The starting design was a 92-residue minibinder that sat against a methyltransferase from Eubacteriales (possibly just one domain of it), using its second strand, its second helix and a loop. Nothing was measured in the lab, so all structures and binding effects here are computed predictions.

Target: MKKILIEVVCAATAKSYEFLLPAQMSVGVARKKIIEQIIAYEENEDLFQGTETILFCDMEQKEILNEKFTLEESGIYGGNRLILI

Starting design: MKKTYRLSAVVEGPNVDPDEVVRIFKSYPNDPAAALVEVKSEPGKFEGTLEMKMTEEEAEKVLRGLKRHIEVVLEDEGVTDFTVTPSAEEVN

A model of the two together, with the target as the first chain:
């Protein structure tokens, strides 16, 4: 299936991370997977105060992404500036 | 529900050089620090703003995240002895 390589900046670490994800994955599922992988990379279970408080933003649109849309429906094609904050 | 908020972050401290803060923020091109537009600066103080569409609840979460993000960025670059004061104002 079509996959896109996205770069996500995590505000809490000030680092960027890359993820190869199916374009039809929902934003909500992507958010959870990315958060889990960042926690694993950083080896820090306390990095976030609850994953439900972390917002997934597109800085090009300057809006919070809609969790029910797919990455593709949200206009995410790999060049977007994406932030977890 | 969603409104446009002007988010502000004020960075203050005896060792805060606003030109250096701008240089540091611009070195992170894909994150919210680089999106801050400098409004006013003087030795010891930087103020930047960013407009986003969100709910009031989302704005509160973004402010906390923005404060922490700026703290991490500046600390990583060796800036010491500063405070970050975030705020939000509804526009239009």
């Amino acid at each position: 299936m079509k996959k896109i390589l996205i770069e996500v900046v995590c505000a809490a670490t000030a680092k960027s991370y890359e993820f190869l994800l199916p374009a039809q994955m929902s934003v909500g599922v992507a958010r959870k997977k990315i958060i889990e992988q960042i926690i694993a990379y950083e080896e820090n279970e306390d990095l976030f105060q609850g994953t439900e408080t972390i917002l997934f933003c597109d800085m090009e649109q300057k809006e919070i992404l809609n969790e029910k849309f797919t990455l593709e429906e949200s206009g995410i094609y790999g060049g977007n500036r994406l932030i977890l904050i | 529900m969603k409104k446009t908020y002007r988010l502000s972050a004020v960075v203050e401290g005896p060792n805060v050089d606003p030109d250096e803060v701008v240089r540091i923020f611009k070195s992170y091109p894909n994150d919210p620090a680089a999106a801050l537009v400098e409004v006013k600066s003087e030795p010891g103080k930087f103020e930047g703003t960013l407009e986003m569409k969100m709910t009031e609840e989302e704005a509160e979460k973004v402010l906390r995240g923005l404060k922490r993000h700026i703290e991490v960025v500046l600390e990583d670059e060796g800036v010491t002895d500063f405070t970050v004061t975030p705020s939000a104002e509804e526009v239009n």

On the binder's strand, Met52 rested against target Cys57, Lys62 and Glu63, while Lys53 formed a backbone hydrogen bond with Lys62 and a salt bridge with Glu63. Along the helix, Glu58, Lys61 and Val62 covered a hydrophobic patch made of target Leu55, Ile64 and Ile85. Further along, His69 and Val72 met the target loop from Ala11 to Ala14. The binder's loop reached target Arg81 through Pro29 and Asn30, and Ile83 through Pro32. Each step mutated the best design so far, called the template.

The first step, K2L+L50V+E51K, sharply reduced predicted binding. Binder Lys2 and Glu51 had only grazed target Ile64 and Lys62, and Leu50 had no lasting contact, yet the variant could not be placed reliably. A lysine near target Lys62 may have been repelled, or the smaller valine may have loosened the binder's fold, but the effects could not be separated.

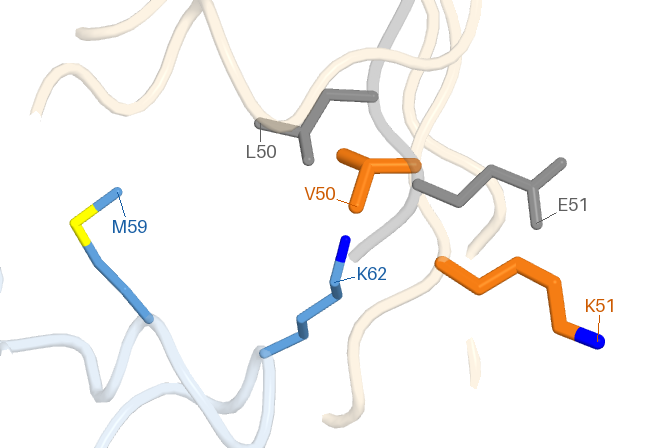
L50V and E51K near target Met59 and Lys62, with old side chains gray, new ones orange and target residues blue. Throughout, dashed lines are the polar contacts of just the one model drawn; only those that persist from model to model count as bonds in the text.

With E47M+E58Q+V62I, predicted binding improved, and this became the template. On the helix, Ile62 reached target Leu55 as well as Ile85, and Gln58 kept the glutamate's contacts with Leu55 and Ile64. Met47 stayed off the interface. Binder Met52 gained target Met59, while Lys61 lost Leu55. An extra methyl group and one less charge plausibly suited the hydrophobic patch, though no mutation was tested alone.

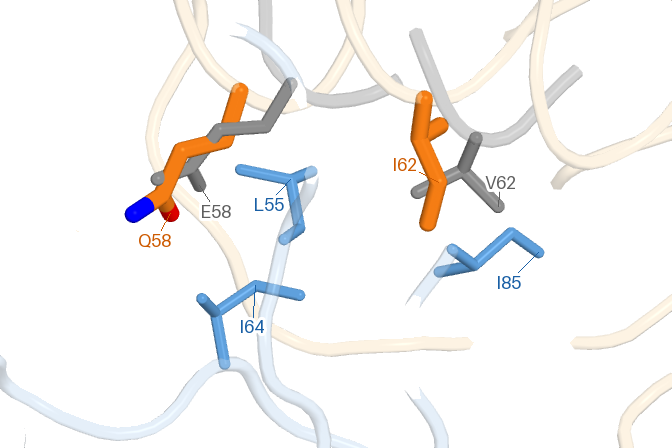
V62I and E58Q beside target Leu55, Ile64 and Ile85.

H69S reduced predicted binding heavily. The histidine had hydrogen-bonded to the backbone of target Ala11 and lain against Ala11 and Ala14, and with serine no dependable binding mode emerged. Serine can hydrogen-bond too, but it was probably too short to reach, and it had no ring to cover the alanines.

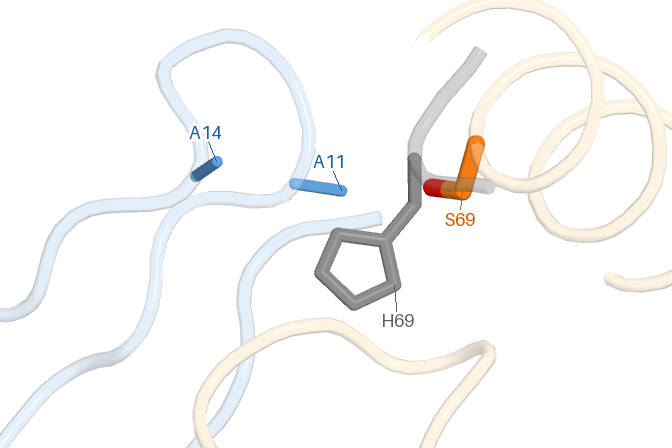
H69S beside target Ala11 and Ala14.

M52W+Q58Y+G65Y also brought a large reduction in predicted binding, leaving the binder's placement uncertain. Met52 had fitted among target Cys57, Met59, Lys62 and Glu63, Gln58 had covered Leu55 and Ile64, and helix residue Gly65 had just brushed Ala11 and Ile85. Three aromatic rings likely overcrowded this face.

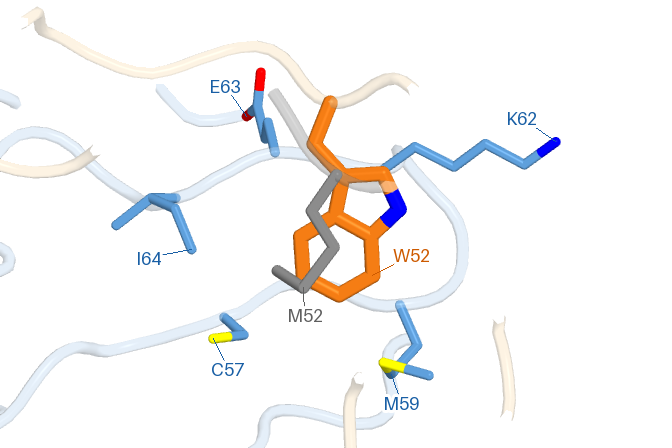
M52W among target Cys57, Met59, Lys62, Glu63 and Ile64.

Predicted binding was reduced by V79I, in a binder loop. Neither side chain held a contact with the target, so the effect was presumably indirect. Binder Lys61 picked up target Thr53 and Leu55, and Ile62 picked up Ile64. However, two hydrogen bonds to the target's backbone disappeared: Lys2 to Ile64, and Lys53 to Lys62.

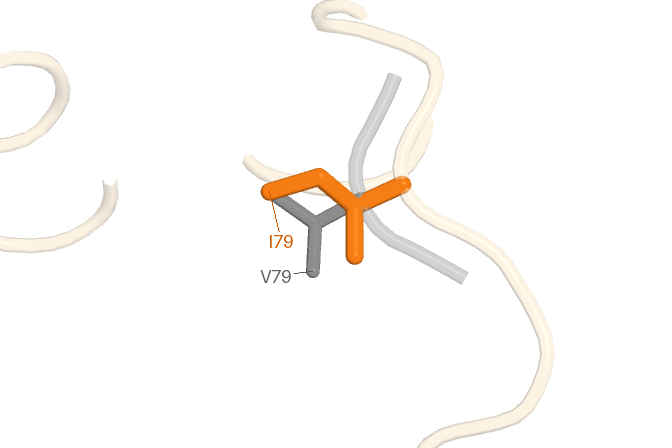
V79I, with no target residue close enough to draw.

V72A cut predicted binding steeply. The valine had leaned on target Thr13 from the helix, and the alanine variant found no convincing position. Losing just two methyl groups was enough, which suggested that this small hydrophobic contact helped anchor the helix.

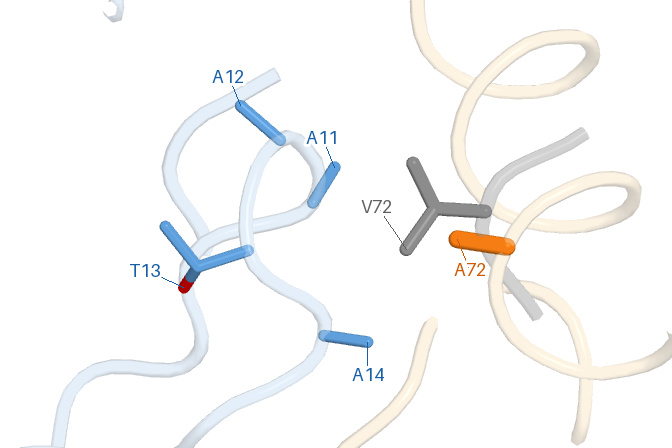
V72A facing target Ala11, Ala12, Thr13 and Ala14.

After M52A+E77D, predicted binding was much reduced, and the complex could not be modelled with confidence. Glu77, on the helix, had made no regular target contact, whereas Met52 had touched four target residues. Shortening the methionine was the likelier cause, although aspartate could also have weakened the helix.

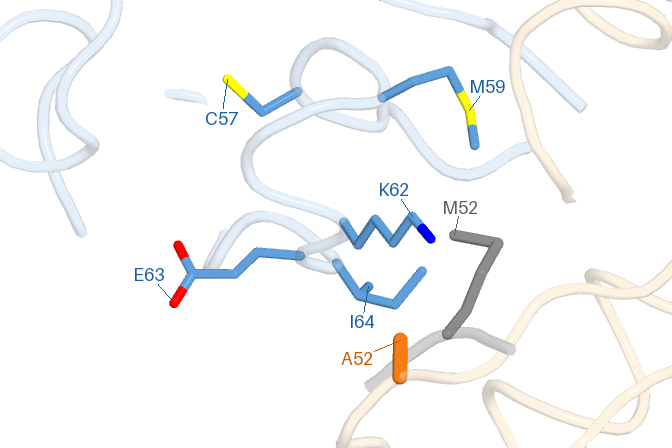
M52A among target Cys57, Met59, Lys62, Glu63 and Ile64.

The K53E+I62F+G65L step greatly reduced predicted binding and gave no trustworthy arrangement. In the template, Lys53 had paired its backbone with target Lys62 and Ile64 and lain alongside Glu63, so glutamate there risked repulsion. Phenylalanine and leucine also added bulk where Ile62 met Leu55 and Ile85 and where Gly65 came close to the target. Any of the three could have been responsible.

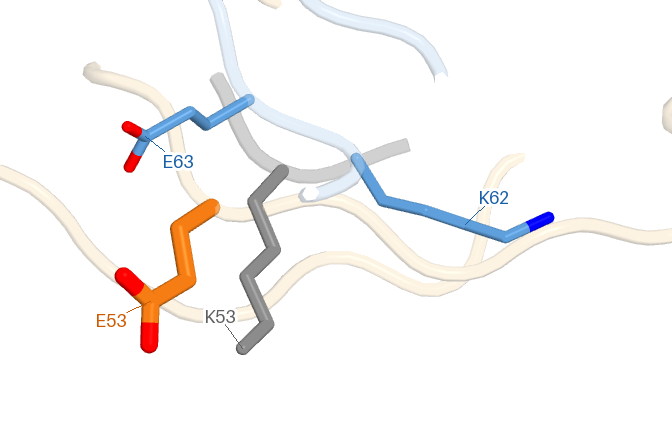
K53E beside target Lys62 and Glu63.

A88F, on the binder's third strand, left predicted binding far lower. Neither residue engaged the target, but the binder shifted. Its loop gained hydrogen bonds from Asn30 to target Glu7 and from the Asp31 backbone to Arg81, plus a contact with Gly79. Meanwhile Met52 lost Cys57, and the Lys2 to Ile64 and Lys53 to Lys62 bonds broke. The new loop contacts apparently could not compensate.

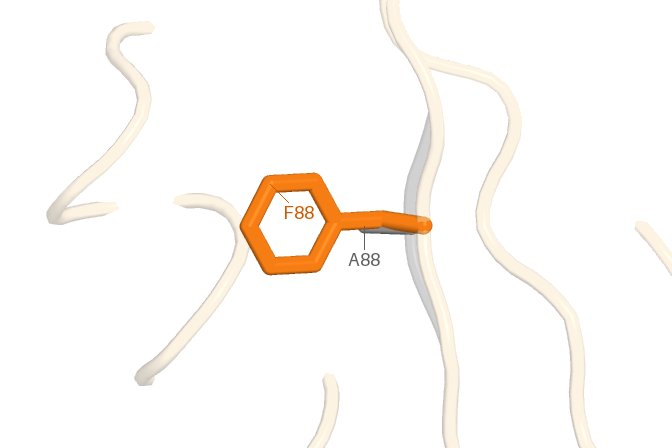
A88F, with the old binder laid onto the new pose and no target residue close enough to draw.

A large drop in predicted binding followed K45D. This position on the second strand was off the interface before and after, yet the same two hydrogen bonds vanished, along with the contact between binder Met52 and target Met59. Aspartate is a poor strand former and may have disturbed the sheet.

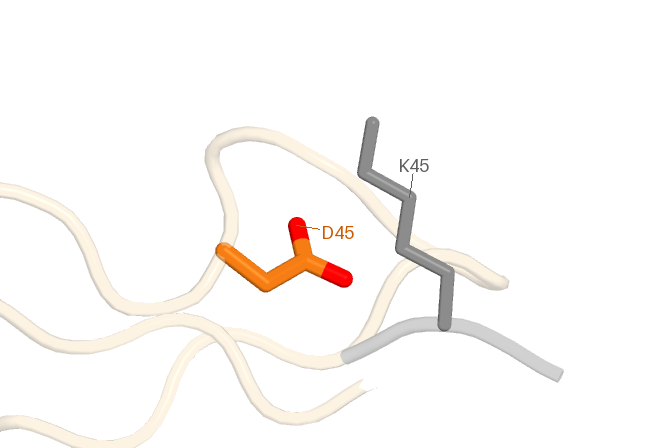
K45D, with the old binder laid onto the new pose and no target residue close enough to draw.

P43M likewise reduced predicted binding by a wide margin, with the same three losses. Neither residue at this loop position held on to the target, so local contacts offered no explanation. The rigid proline may have helped position the strand that followed.

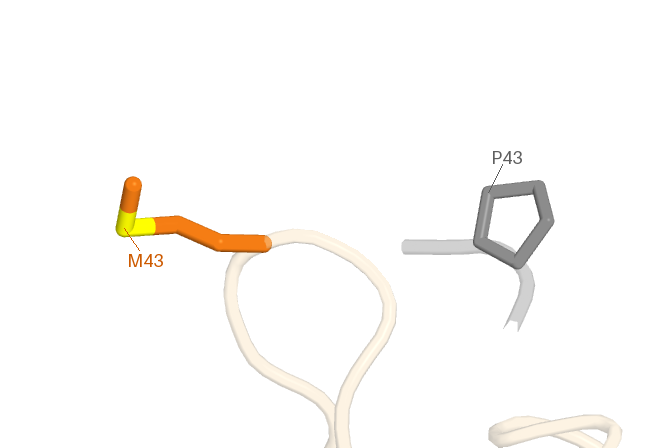
P43M, with the old binder laid onto the new pose and no target residue close enough to draw.

For M52E+I62T+R68E, predicted binding was severely reduced and no reliable complex formed in the model. The mutations put a negative charge where Met52 had met target Met59 and Glu63, and a smaller, polar residue where Ile62 had covered Leu55 and Ile85. They also reversed the charge of helix residue Arg68, which had skimmed Ala12. Lost hydrophobic contact was a reasonable suspect.

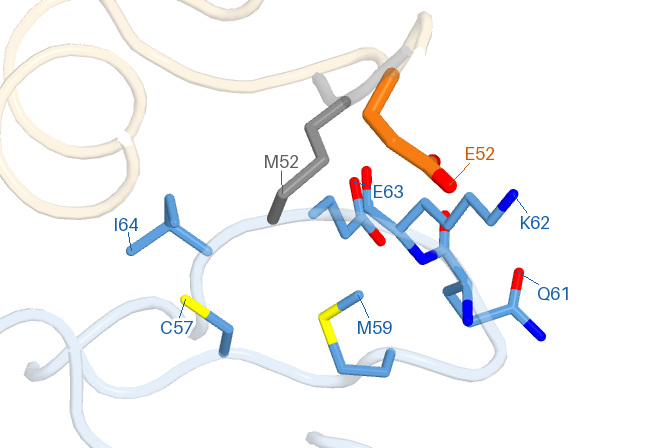
M52E, laid onto the earlier design's pose, near target Cys57, Met59, Gln61, Lys62, Glu63 and Ile64.

K2S+E75K improved predicted binding and became the template. In the previous template, Lys2 had formed a salt bridge with target Glu63 and a hydrogen bond to the Ile64 backbone, and serine kept neither. Helix position 75 stayed clear of the target, and binder His69 lost its contact with Ala14. The contacts did not explain the gain, but they showed that Lys2's bonds were dispensable here.

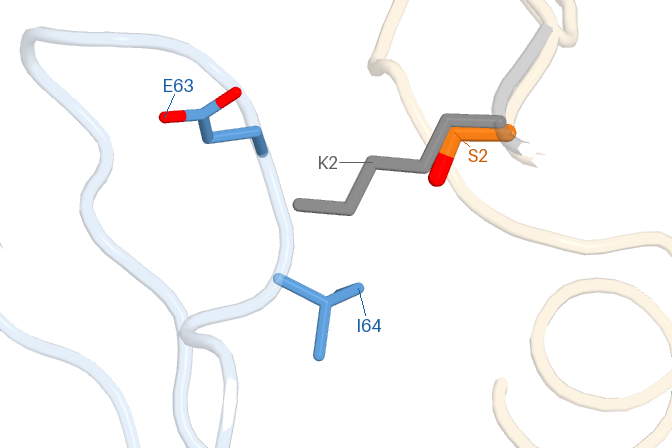
K2S near target Glu63 and Ile64.

Predicted binding improved with D31S, which was also carried forward. The loop aspartate had pressed against target Val9, whereas serine hardly reached it. Binder Tyr28 now met target Ala14, and His69 regained that residue. Removing a charge from beside a hydrophobic side chain may have let the loop and helix settle more closely.

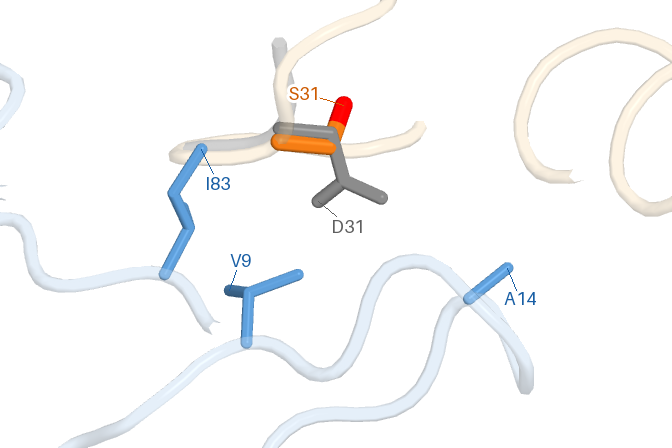
D31S near target Val9, Ala14 and Ile83.

E51H left predicted binding essentially unchanged, so the template stayed. Both side chains at this strand position made only glancing contact with target Lys62, suggesting that the negative charge contributed little.

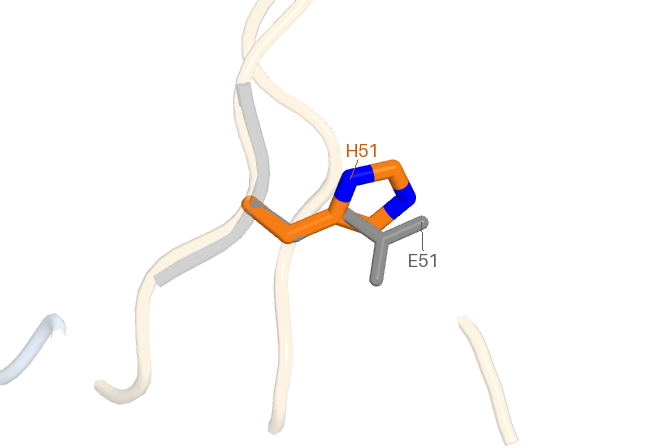
E51H, with no target residue close enough to draw.

N30H+S31F+V72M strongly reduced predicted binding, and the binder had no well-defined position. Asn30 had rested on target Arg81, Ser31 had sat just off Val9, and Val72 had covered Thr13. All three replacements were larger, so crowding was plausible, though it could not be pinned on one site.

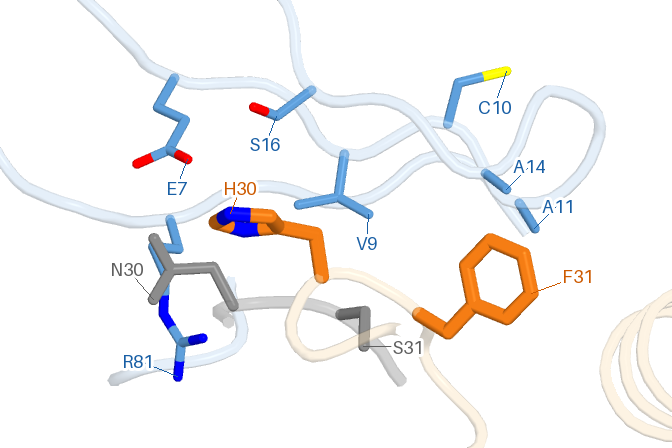
N30H and S31F near target Glu7, Val9, Cys10, Ala11, Ala14, Ser16 and Arg81.

With M52A+H69S+D76E, predicted binding fell a long way, again without a credible placement. Helix residue Asp76 had only brushed target Thr13, but the other mutations removed the methionine from its site by Cys57 and Met59 and the histidine from Ala11 and Ala14. H69S had already been damaging alone in an earlier template.

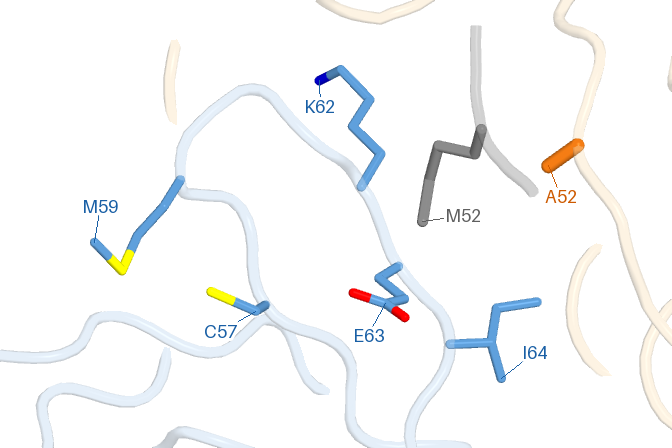
M52A beside target Cys57, Met59, Lys62, Glu63 and Ile64.

L66I made no appreciable difference to predicted binding and was not kept. Leucine and isoleucine both barely reached target Ile85 from the helix, consistent with a neutral swap between similar hydrophobic residues.

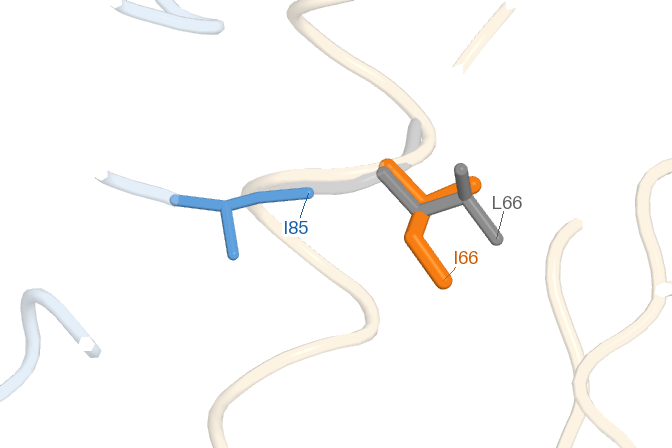
L66I near target Ile85.

The best design overall was therefore the template from the D31S step, carrying K2S+D31S+E47M+E58Q+V62I+E75K. Its predicted binding was greatly improved over the start, and its interface was modelled with confidence.

Final design: MSKTYRLSAVVEGPNVDPDEVVRIFKSYPNSPAAALVEVKSEPGKFMGTLEMKMTEEQAEKILRGLKRHIEVVLKDEGVTDFTVTPSAEEVN

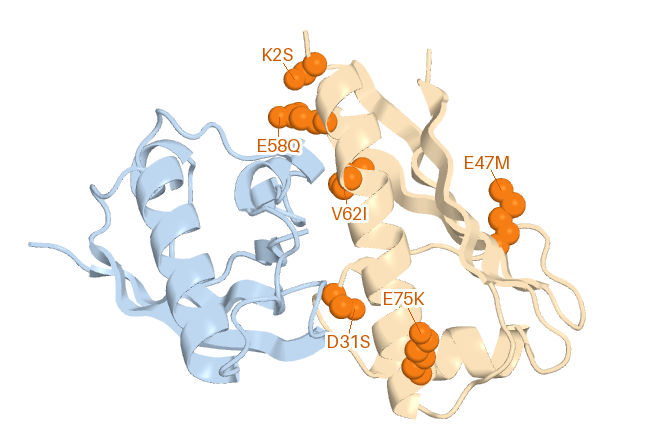
The final complex, with the target pale blue, the binder pale orange and side chains that differ from the start as orange spheres.

The predictions favored a binder that held the target's Ala11 to Ala14 loop with His69, for its ring and hydrogen bond, and with Val72 against Thr13. These had the clearest support, since shrinking either alone was very costly. Binder Tyr28 on Ala14 and Arg68, touching Ala12 and hydrogen-bonding to the Leu47 backbone, added to that site. A small, uncharged residue was preferred at position 31, near target Val9, flanked by Asn30 on Arg81 and Pro32 on Ile83 and Ile85.

The target's Leu55, Ile64 and Ile85 patch was best served by medium-sized, uncharged side chains: Ile62, Gln58 and Met54. On the strand, the models favored a flexible, hydrophobic Met52 by target Cys57 and Met59, and Lys53 beside Glu63, with its backbone paired to Lys62. The evidence for positions 52, 53, 58 and 62 came only from combined mutations.

The predictions argued against combinations that put bulky rings or acidic residues on these anchors, or that enlarged Gly65. They also warned against treating positions off the interface as free to change, since mutations at 43, 45, 79 and 88 each reduced predicted binding and cost the backbone bond to target Lys62.